Redesigning a minibinder for a Verrucomicrobiota DNA-binding protein

The target is a DNA-binding protein from Verrucomicrobiota: MPLAVAQEHEHGKEDLSASAEKSVSGEVVDMMCYVDHNAMGEKHGQSCGAKCIRSGGPVGIVSDGKAYLVVGEHKPINDQLADYCGKTITVKGKMAERGGMAMIENAEIVKK

The starting binder has 67 residues: SSFSSSMSLAELRRYFMYLTQRLAEVLWRAKKAADDDPEEHERLLREAEELMREIEEVIRAIQAAQA

Predicted complex (target, then binder):
Amino acid sequence: MPLAVAQEHEHGKEDLSASAEKSVSGEVVDMMCYVDHNAMGEKHGQSCGAKCIRSGGPVGIVSDGKAYLVVGEHKPINDQLADYCGKTITVKGKMAERGGMAMIENAEIVKK
Amino acid sequence: SSFSSSMSLAELRRYFMYLTQRLAEVLWRAKKAADDDPEEHERLLREAEELMREIEEVIRAIQAAQA
Repeated sequence: MPLAVAQEHEHGKEDLSASAEKSVSGEVVDMMCYVDHNAMGEKHGQSCGAKCIRSGGPVGIVSDGKAYLVVGEHKPINDQLADYCGKTITVKGKMAERGGMAMIENAEIVKK
Repeated sequence: SSFSSSMSLAELRRYFMYLTQRLAEVLWRAKKAADDDPEEHERLLREAEELMREIEEVIRAIQAAQA
């Protein structure tokens, strides 16, 4: 059972202020196709999705209907996440939310 | 807004890709500046916030074009 990821209830126009490292479990998605037409699932992920992510495209984690944009250091995380596109994994990282957009910074895959 | 009405869907998708790559670079630079240059660190975090706002706007424009 994953630990609850708690965000501070206070927000507004809060920015990239430091927040504690947290974990989220969710499906790896190609954010372009997810944004474009809600593309999810292993069929899409292991065909188009993984290819786009390896090419440097935006990658996300969808948990309970909420999409987190994976941001941060360099392309190594893209290569790792591409293998899991369409699959559910757990990642940890700094989580932030602004303007209705959630993100995970410095994401690391927690092996499960 | 005005960029969404003047950009094709293909252009919006390309801009979304550009913005996400730019954000990753800005955040990487902010991490490198964190210990050595607090002013640059803060400036880069503000740039990252602007990029996040633009990313949300582009996402909404893409979704509206597909609706």

All structures here are computed, and every effect on binding is a prediction drawn from them, not a measurement.

Q: How does a binder with methionine in place of Ile59 stack up against its parent, the starting design?

A: Roughly level in predicted binding. Ile59, on the binder's second helix, rests against the target's Val35 and Met101, and methionine reaches the same pair. This greasy patch seems to accept a flexible side chain as readily as a branched one. The parent stays.

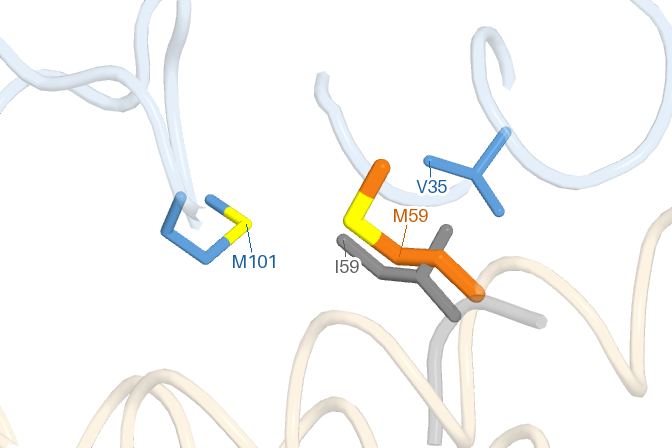
Methionine in place of Ile59 near target Val35 and Met101, with the old side chain gray, the new one orange and the target's residues blue. Dashes in these pictures mark polar contacts in a single prediction; the text follows the consensus of the predictions, so the two can differ.

Q: Is binding better with lysine in place of Arg13 and phenylalanine in place of Gln63?

A: No, it is predicted to be far worse. Arg13, on the binder's first helix, lies against target Met32 and forms a salt bridge with target Asp36, while Gln63, on the second, only grazes target Val35. The variant cannot be placed reliably on the target. Lysine keeps the charge but lacks arginine's reach and broad hydrogen-bonding tip, which may matter, though the phenylalanine could also be responsible. Neither swap is kept.

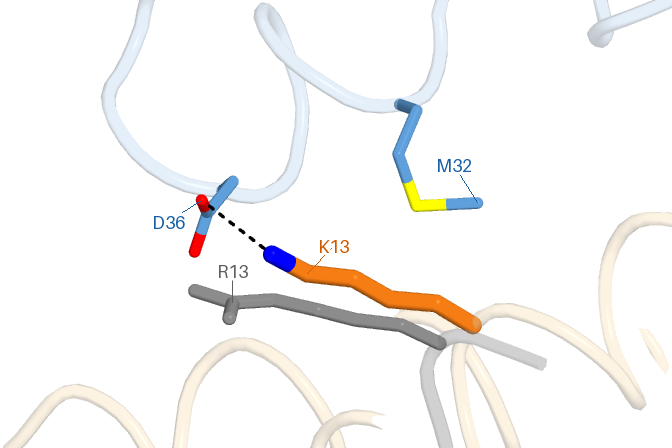
Lysine in place of Arg13, with target Met32 and Asp36.

Q: How should a variant with alanine in place of Ile59 rank against the parent?

A: About level in modelled binding. Alanine still meets target Val35 but no longer reaches Met101, and the binder's Phe16 loses contact with target Pro58. A large side chain at position 59 appears dispensable, but with nothing gained, isoleucine remains.

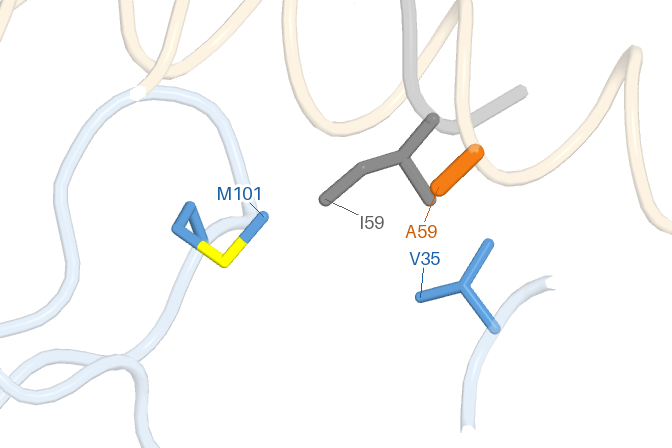
Alanine in place of Ile59, with target Val35 and Met101.

Q: Could valine in place of Phe16 and alanine in place of Glu49 cost the binder some of its grip?

A: Yes, the predicted grip loosens greatly. In the parent, the ring of Phe16 covers a hydrophobic patch around target Met31 and Met32, and Glu49, on the second helix, lies against target Arg98. With both shortened, no dependable binding position emerges. Either loss could explain this, and both swaps are dropped.

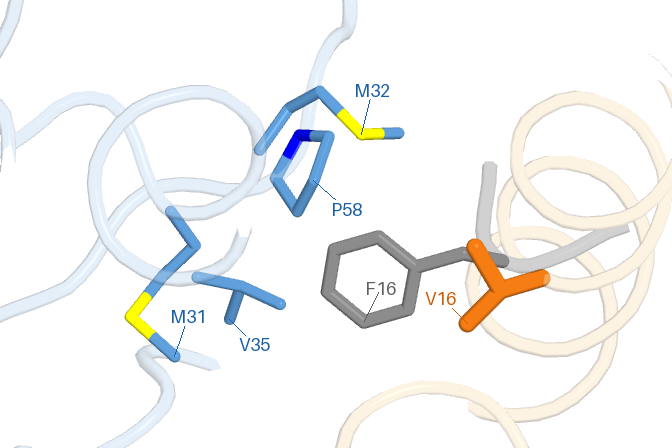
Valine in place of Phe16, overlaid on the parent's pose, with target Met31, Met32, Val35 and Pro58.

Q: How would you describe the impact of methionine in place of Arg13 and glycine in place of Ala48?

A: Strongly negative, by prediction. Methionine cannot reproduce the salt bridge from Arg13 to target Asp36. The binder's Ala48 has no lasting contact with the target, but glycine there could weaken the second helix. The modelled complex is too uncertain to separate these explanations, and the parent is retained.

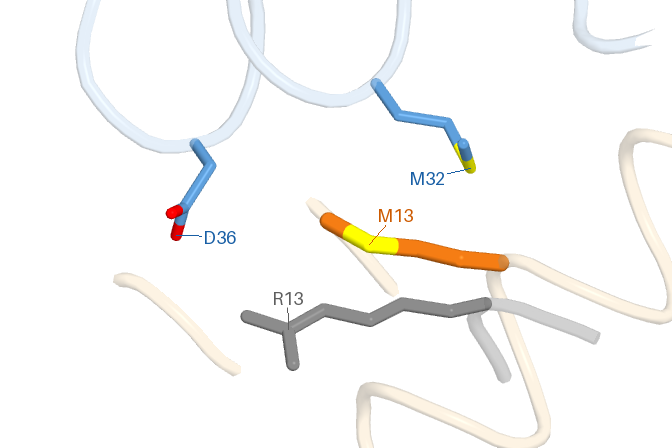
Methionine in place of Arg13, with target Met32 and Asp36.

Q: With isoleucine in place of Leu23, arginine in place of Glu25 and arginine in place of Ala34, how does the binder compare with the parent?

A: Ahead of it in predicted binding. The contacts do not show why. All three swaps are on the first helix: Leu23 sits against target Val71, whereas isoleucine only brushes Val71 and Met103, and positions 25 and 34 make no consistent contact before or after. The binder's Trp28 also leaves target Glu73. Added positive charge might suit the target's acidic Glu73 and Glu105 from a distance, but no single swap can be credited. All three enter the new parent.

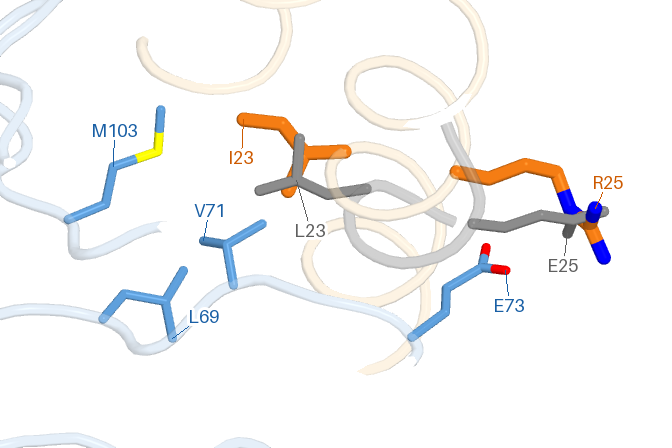
Isoleucine in place of Leu23 and arginine in place of Glu25, with target Leu69, Val71, Glu73 and Met103.

Q: Is binding better with serine in place of Arg25, or not?

A: Not better; it is computed to be about the same. Neither side chain steadily engages the target, and the binder's Trp28 returns to target Glu73 without evident benefit. The previous round's gain thus seems not to require arginine at 25, although removing the glutamate may have mattered. Arg25 stays.

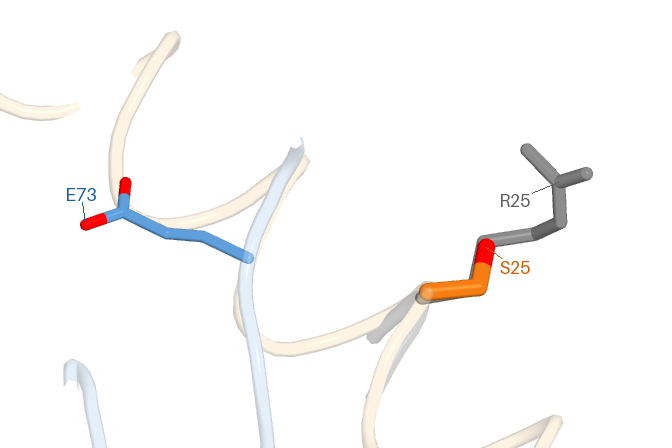
Serine in place of Arg25, with target Glu73.

Q: Where does methionine in place of Glu56 rank against the parent?

A: Above it in predicted binding. Glu56, on the second helix, touches target Gly100, and methionine extends that contact to Met101. An uncharged, flexible chain plausibly suits this nonpolar spot better than a carboxylate, which prefers water. Elsewhere, binder Trp28 regains target Glu73 and binder Met52 reaches target Ala96. Met56 is carried forward.

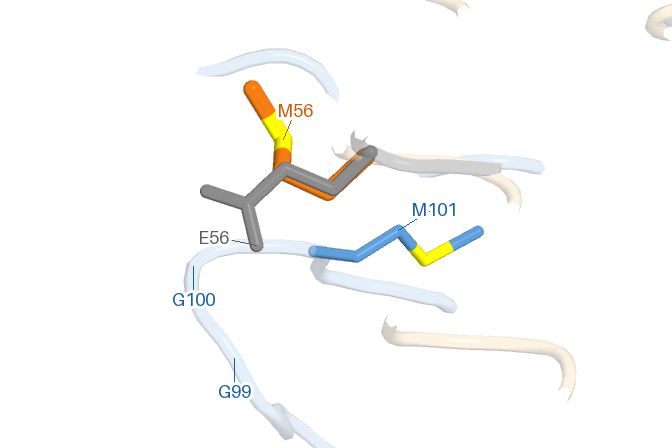
Methionine in place of Glu56, with target Gly99, Gly100 and Met101.

Q: Could glutamate in place of Leu27, proline in place of Lys31 and methionine in place of Gln63 loosen the binder's hold?

A: Yes, the modelled hold is much weaker. Leu27, on the first helix, nestles against target Met103 and Glu105, and glutamate there brings a negative charge close to that of Glu105. Proline removes the salt bridge from Lys31 to target Glu73 and may distort the helix. Position 63 still only skims target Val35, while binder Met52 loses target Ala96 and Glu97, and binder Ile55 loses target Met101. The blame cannot be divided, and none of the swaps is kept.

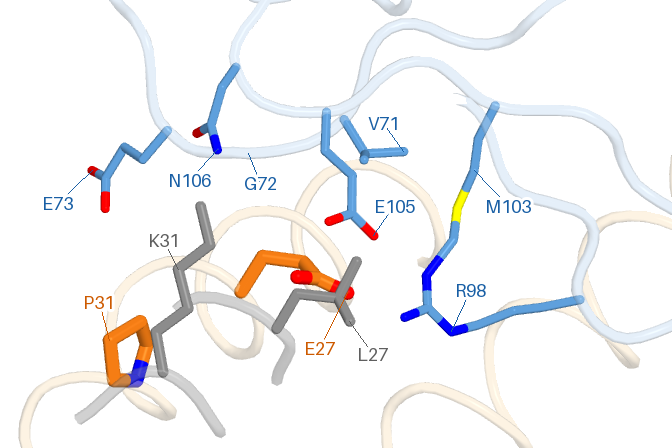
Glutamate in place of Leu27 and proline in place of Lys31, with target residues including Glu73, Met103 and Glu105.

Q: What is the impact of aspartate in place of Glu49 on binding?

A: Negative, the prediction says. Glu49 both lies along target Arg98 and pairs with its charge. Aspartate, one carbon shorter, keeps the salt bridge but loses the packing. Other contacts rearrange: binder Met17 trades target Met32 and Pro58 for Gly57, and binder Leu27 leaves target Met103, though binder Met52 and Ile59 gain target Leu69 and Met101, respectively. Length seems to count here even when charge is preserved, and Glu49 stays.

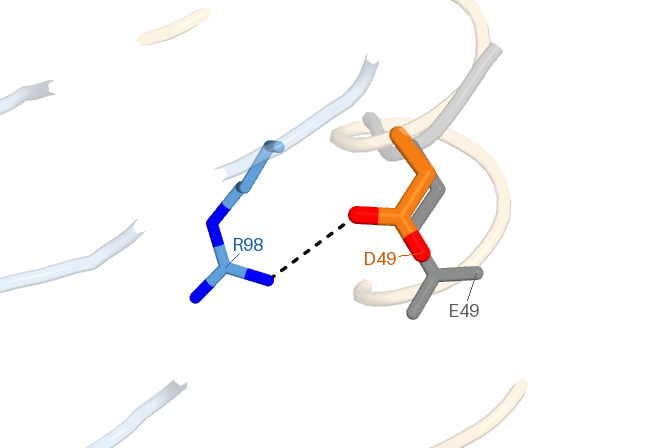
Aspartate in place of Glu49, with target Arg98.

Q: How does a variant with glycine in place of Trp28 and tryptophan in place of Ile62 measure up to the parent?

A: Far behind it in computed binding. The parent's Trp28 presses against target Glu73 and hydrogen-bonds to it, while Ile62, late in the second helix, meets target Val35. Glycine removes the ring at one site and tryptophan may crowd the other, but the variant has no trustworthy bound structure in which to check. Both swaps are discarded.

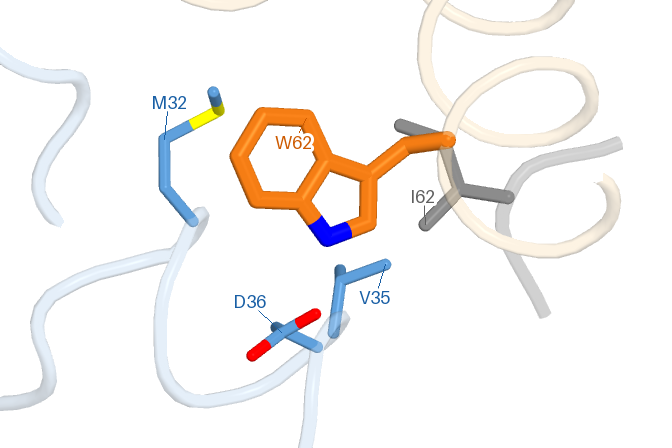
Tryptophan in place of Ile62, with target Met32, Val35 and Asp36.

Q: Does binding improve with arginine in place of Asp35 and aspartate in place of Glu49?

A: No, it is predicted to worsen. Binder position 35, on the first helix, has no stable target partner in either form, and Asp49 again keeps only the salt bridge to target Arg98. The binder shifts, gaining a hydrogen bond from its Gln63 to the backbone of target Val35 but losing contacts with target Met32, Met103 and Ala96. Since Asp49 alone is also unfavorable, it is the likelier cause. The parent is unchanged.

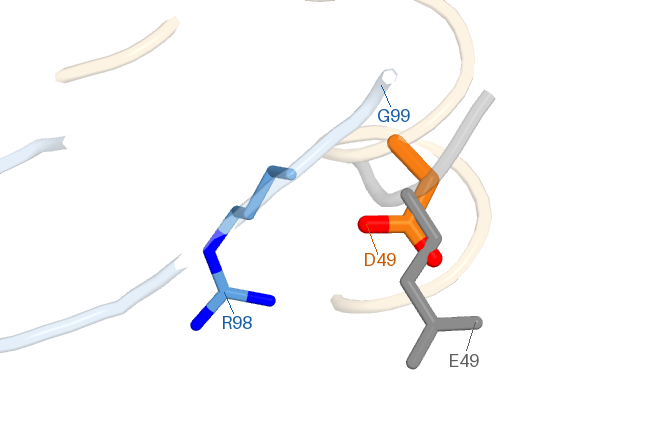
Aspartate in place of Glu49, with target Arg98 and Gly99.

Q: How should arginine in place of Leu27 be ranked against the parent?

A: Far below it in predicted binding. Leucine fits against target Met103 and Glu105, whereas the arginine variant finds no convincing seat. One might expect arginine to pair with Glu105, but the site seems to prefer a compact nonpolar side chain, a reading that also fits the earlier round with glutamate here. Leu27 stays.

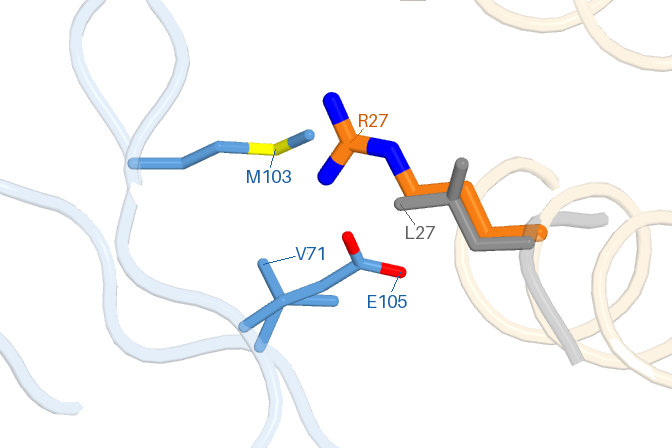
Arginine in place of Leu27, overlaid on the parent's pose, with target Val71, Met103 and Glu105.

Q: Could tyrosine in place of Arg13, leucine in place of Phe16 and histidine in place of Gln63 cost the binder some grip?

A: Yes, the expected grip falls sharply. Tyrosine lacks the charge that pairs Arg13 with target Asp36, and leucine lacks the flat ring that Phe16 lays on target Met31 and Met32. Gln63 has little contact to lose. The variant's placement is unresolved, and it is set aside. Every round that replaces Arg13 or Phe16 has fared badly, though always with other swaps present.

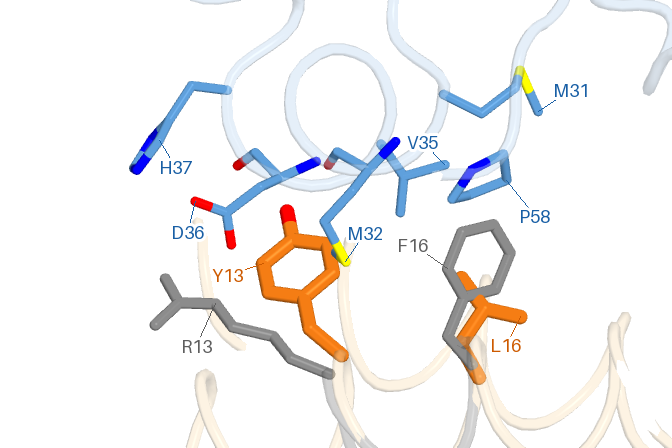
Leucine in place of Phe16 and tyrosine in place of Arg13, overlaid on the parent's pose, with target residues including Met31, Met32, Asp36 and Pro58.

Q: How would you describe the effect of glutamate in place of Lys31 and glycine in place of Met52?

A: Strongly positive for predicted binding. Glu31 gives up lysine's salt bridge and sits against target Glu73 despite their like charges, but it gains a hydrogen bond to target Asn106. Met52, on the second helix, spreads over target Ala96, Glu97, Arg98, Met101 and Met103, a surface that glycine hardly reaches.

Meanwhile, binder Leu27 leaves target Met103, and binder Trp28 settles against target His74 and Lys75 and hydrogen-bonds to the backbone of Gly72. Removing methionine's bulk may let the binder sit closer to that loop, or the new bond to Asn106 may draw it there. Neither swap is tested alone, and both join the parent.

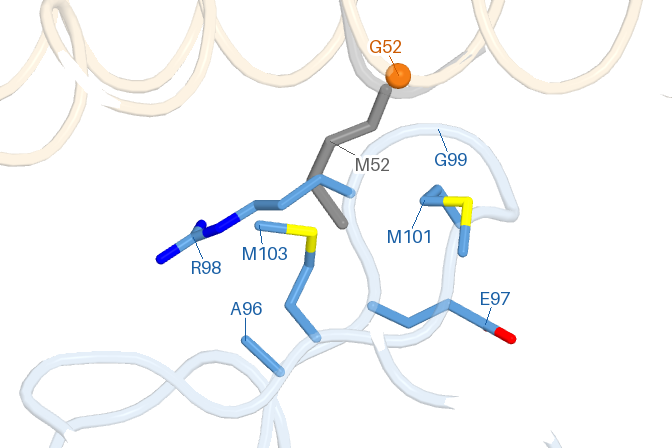
Glycine in place of Met52, with target Ala96, Glu97, Arg98, Gly99, Met101 and Met103.

Q: With glutamate in place of Arg25, arginine in place of Glu42 and arginine in place of Gln63, how does the binder stack up against the parent?

A: Roughly level in modelled binding. Where Gln63 only grazes target Val35, arginine rests on it and hydrogen-bonds to target Asn38 and the backbone of Tyr34 and Val35. On the binder's second helix, Arg42 newly brushes target Leu16 and Leu45 comes to lie against it, while position 25 remains unengaged. The extra contacts bring no clear gain, perhaps because exposed hydrogen bonds largely replace bonds to water. The parent stands.

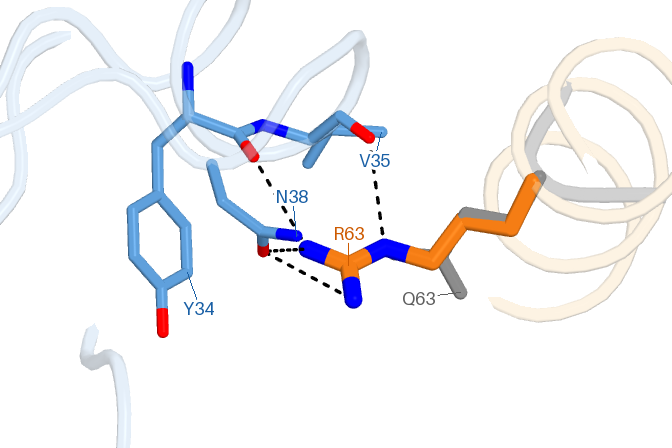
Arginine in place of Gln63, with target Tyr34, Val35 and Asn38.

Q: Which design is best overall?

A: The one carrying Ile23, Arg25, Glu31, Arg34, Gly52 and Met56. It is predicted to bind far better than the starting design, and its interface is modelled with confidence.

Its sequence is: SSFSSSMSLAELRRYFMYLTQRIARVLWRAEKARDDDPEEHERLLREAEELGREIMEVIRAIQAAQA

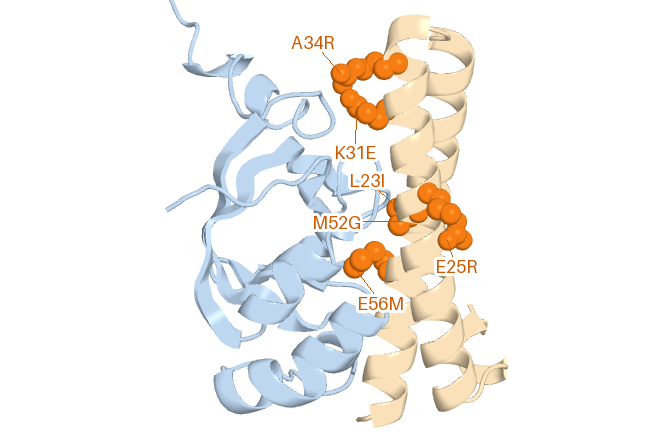
The whole final complex, with the target pale blue, the binder pale orange and the side chains that differ from the start as orange spheres.

Q: What does this target want from a binder?

A: On the first helix, the predictions favor Arg13 paired with target Asp36, and nonpolar surface from Phe16, Met17 and Thr20 over the target patch of Met31, Met32, Pro58 and Leu69. Farther along, they favor an uncharged Leu27 beside target Glu105 and the broad ring of Trp28 against the target stretch from Val71 to Pro76. Glu31, bonded to target Asn106, is favored in combination with Gly52, and Ile23, Arg25 and Arg34 are likewise supported only as a group.

On the second helix, they favor glutamate's full length at 49 for target Arg98, and methionine at 56 for target Gly100 and Met101. The binder's Ile59 and Ile62 cover target Val35, and its Gln66 hydrogen-bonds to target Asp36. Binder positions 25 and 59 tolerate the alternatives tried.

The predictions argue against charge at binder position 27 and a shorter side chain at 49. Less directly, since the swaps come in combinations, they also warn against replacing Arg13, Phe16 or Trp28, putting proline at 31, or adding bulk at 62.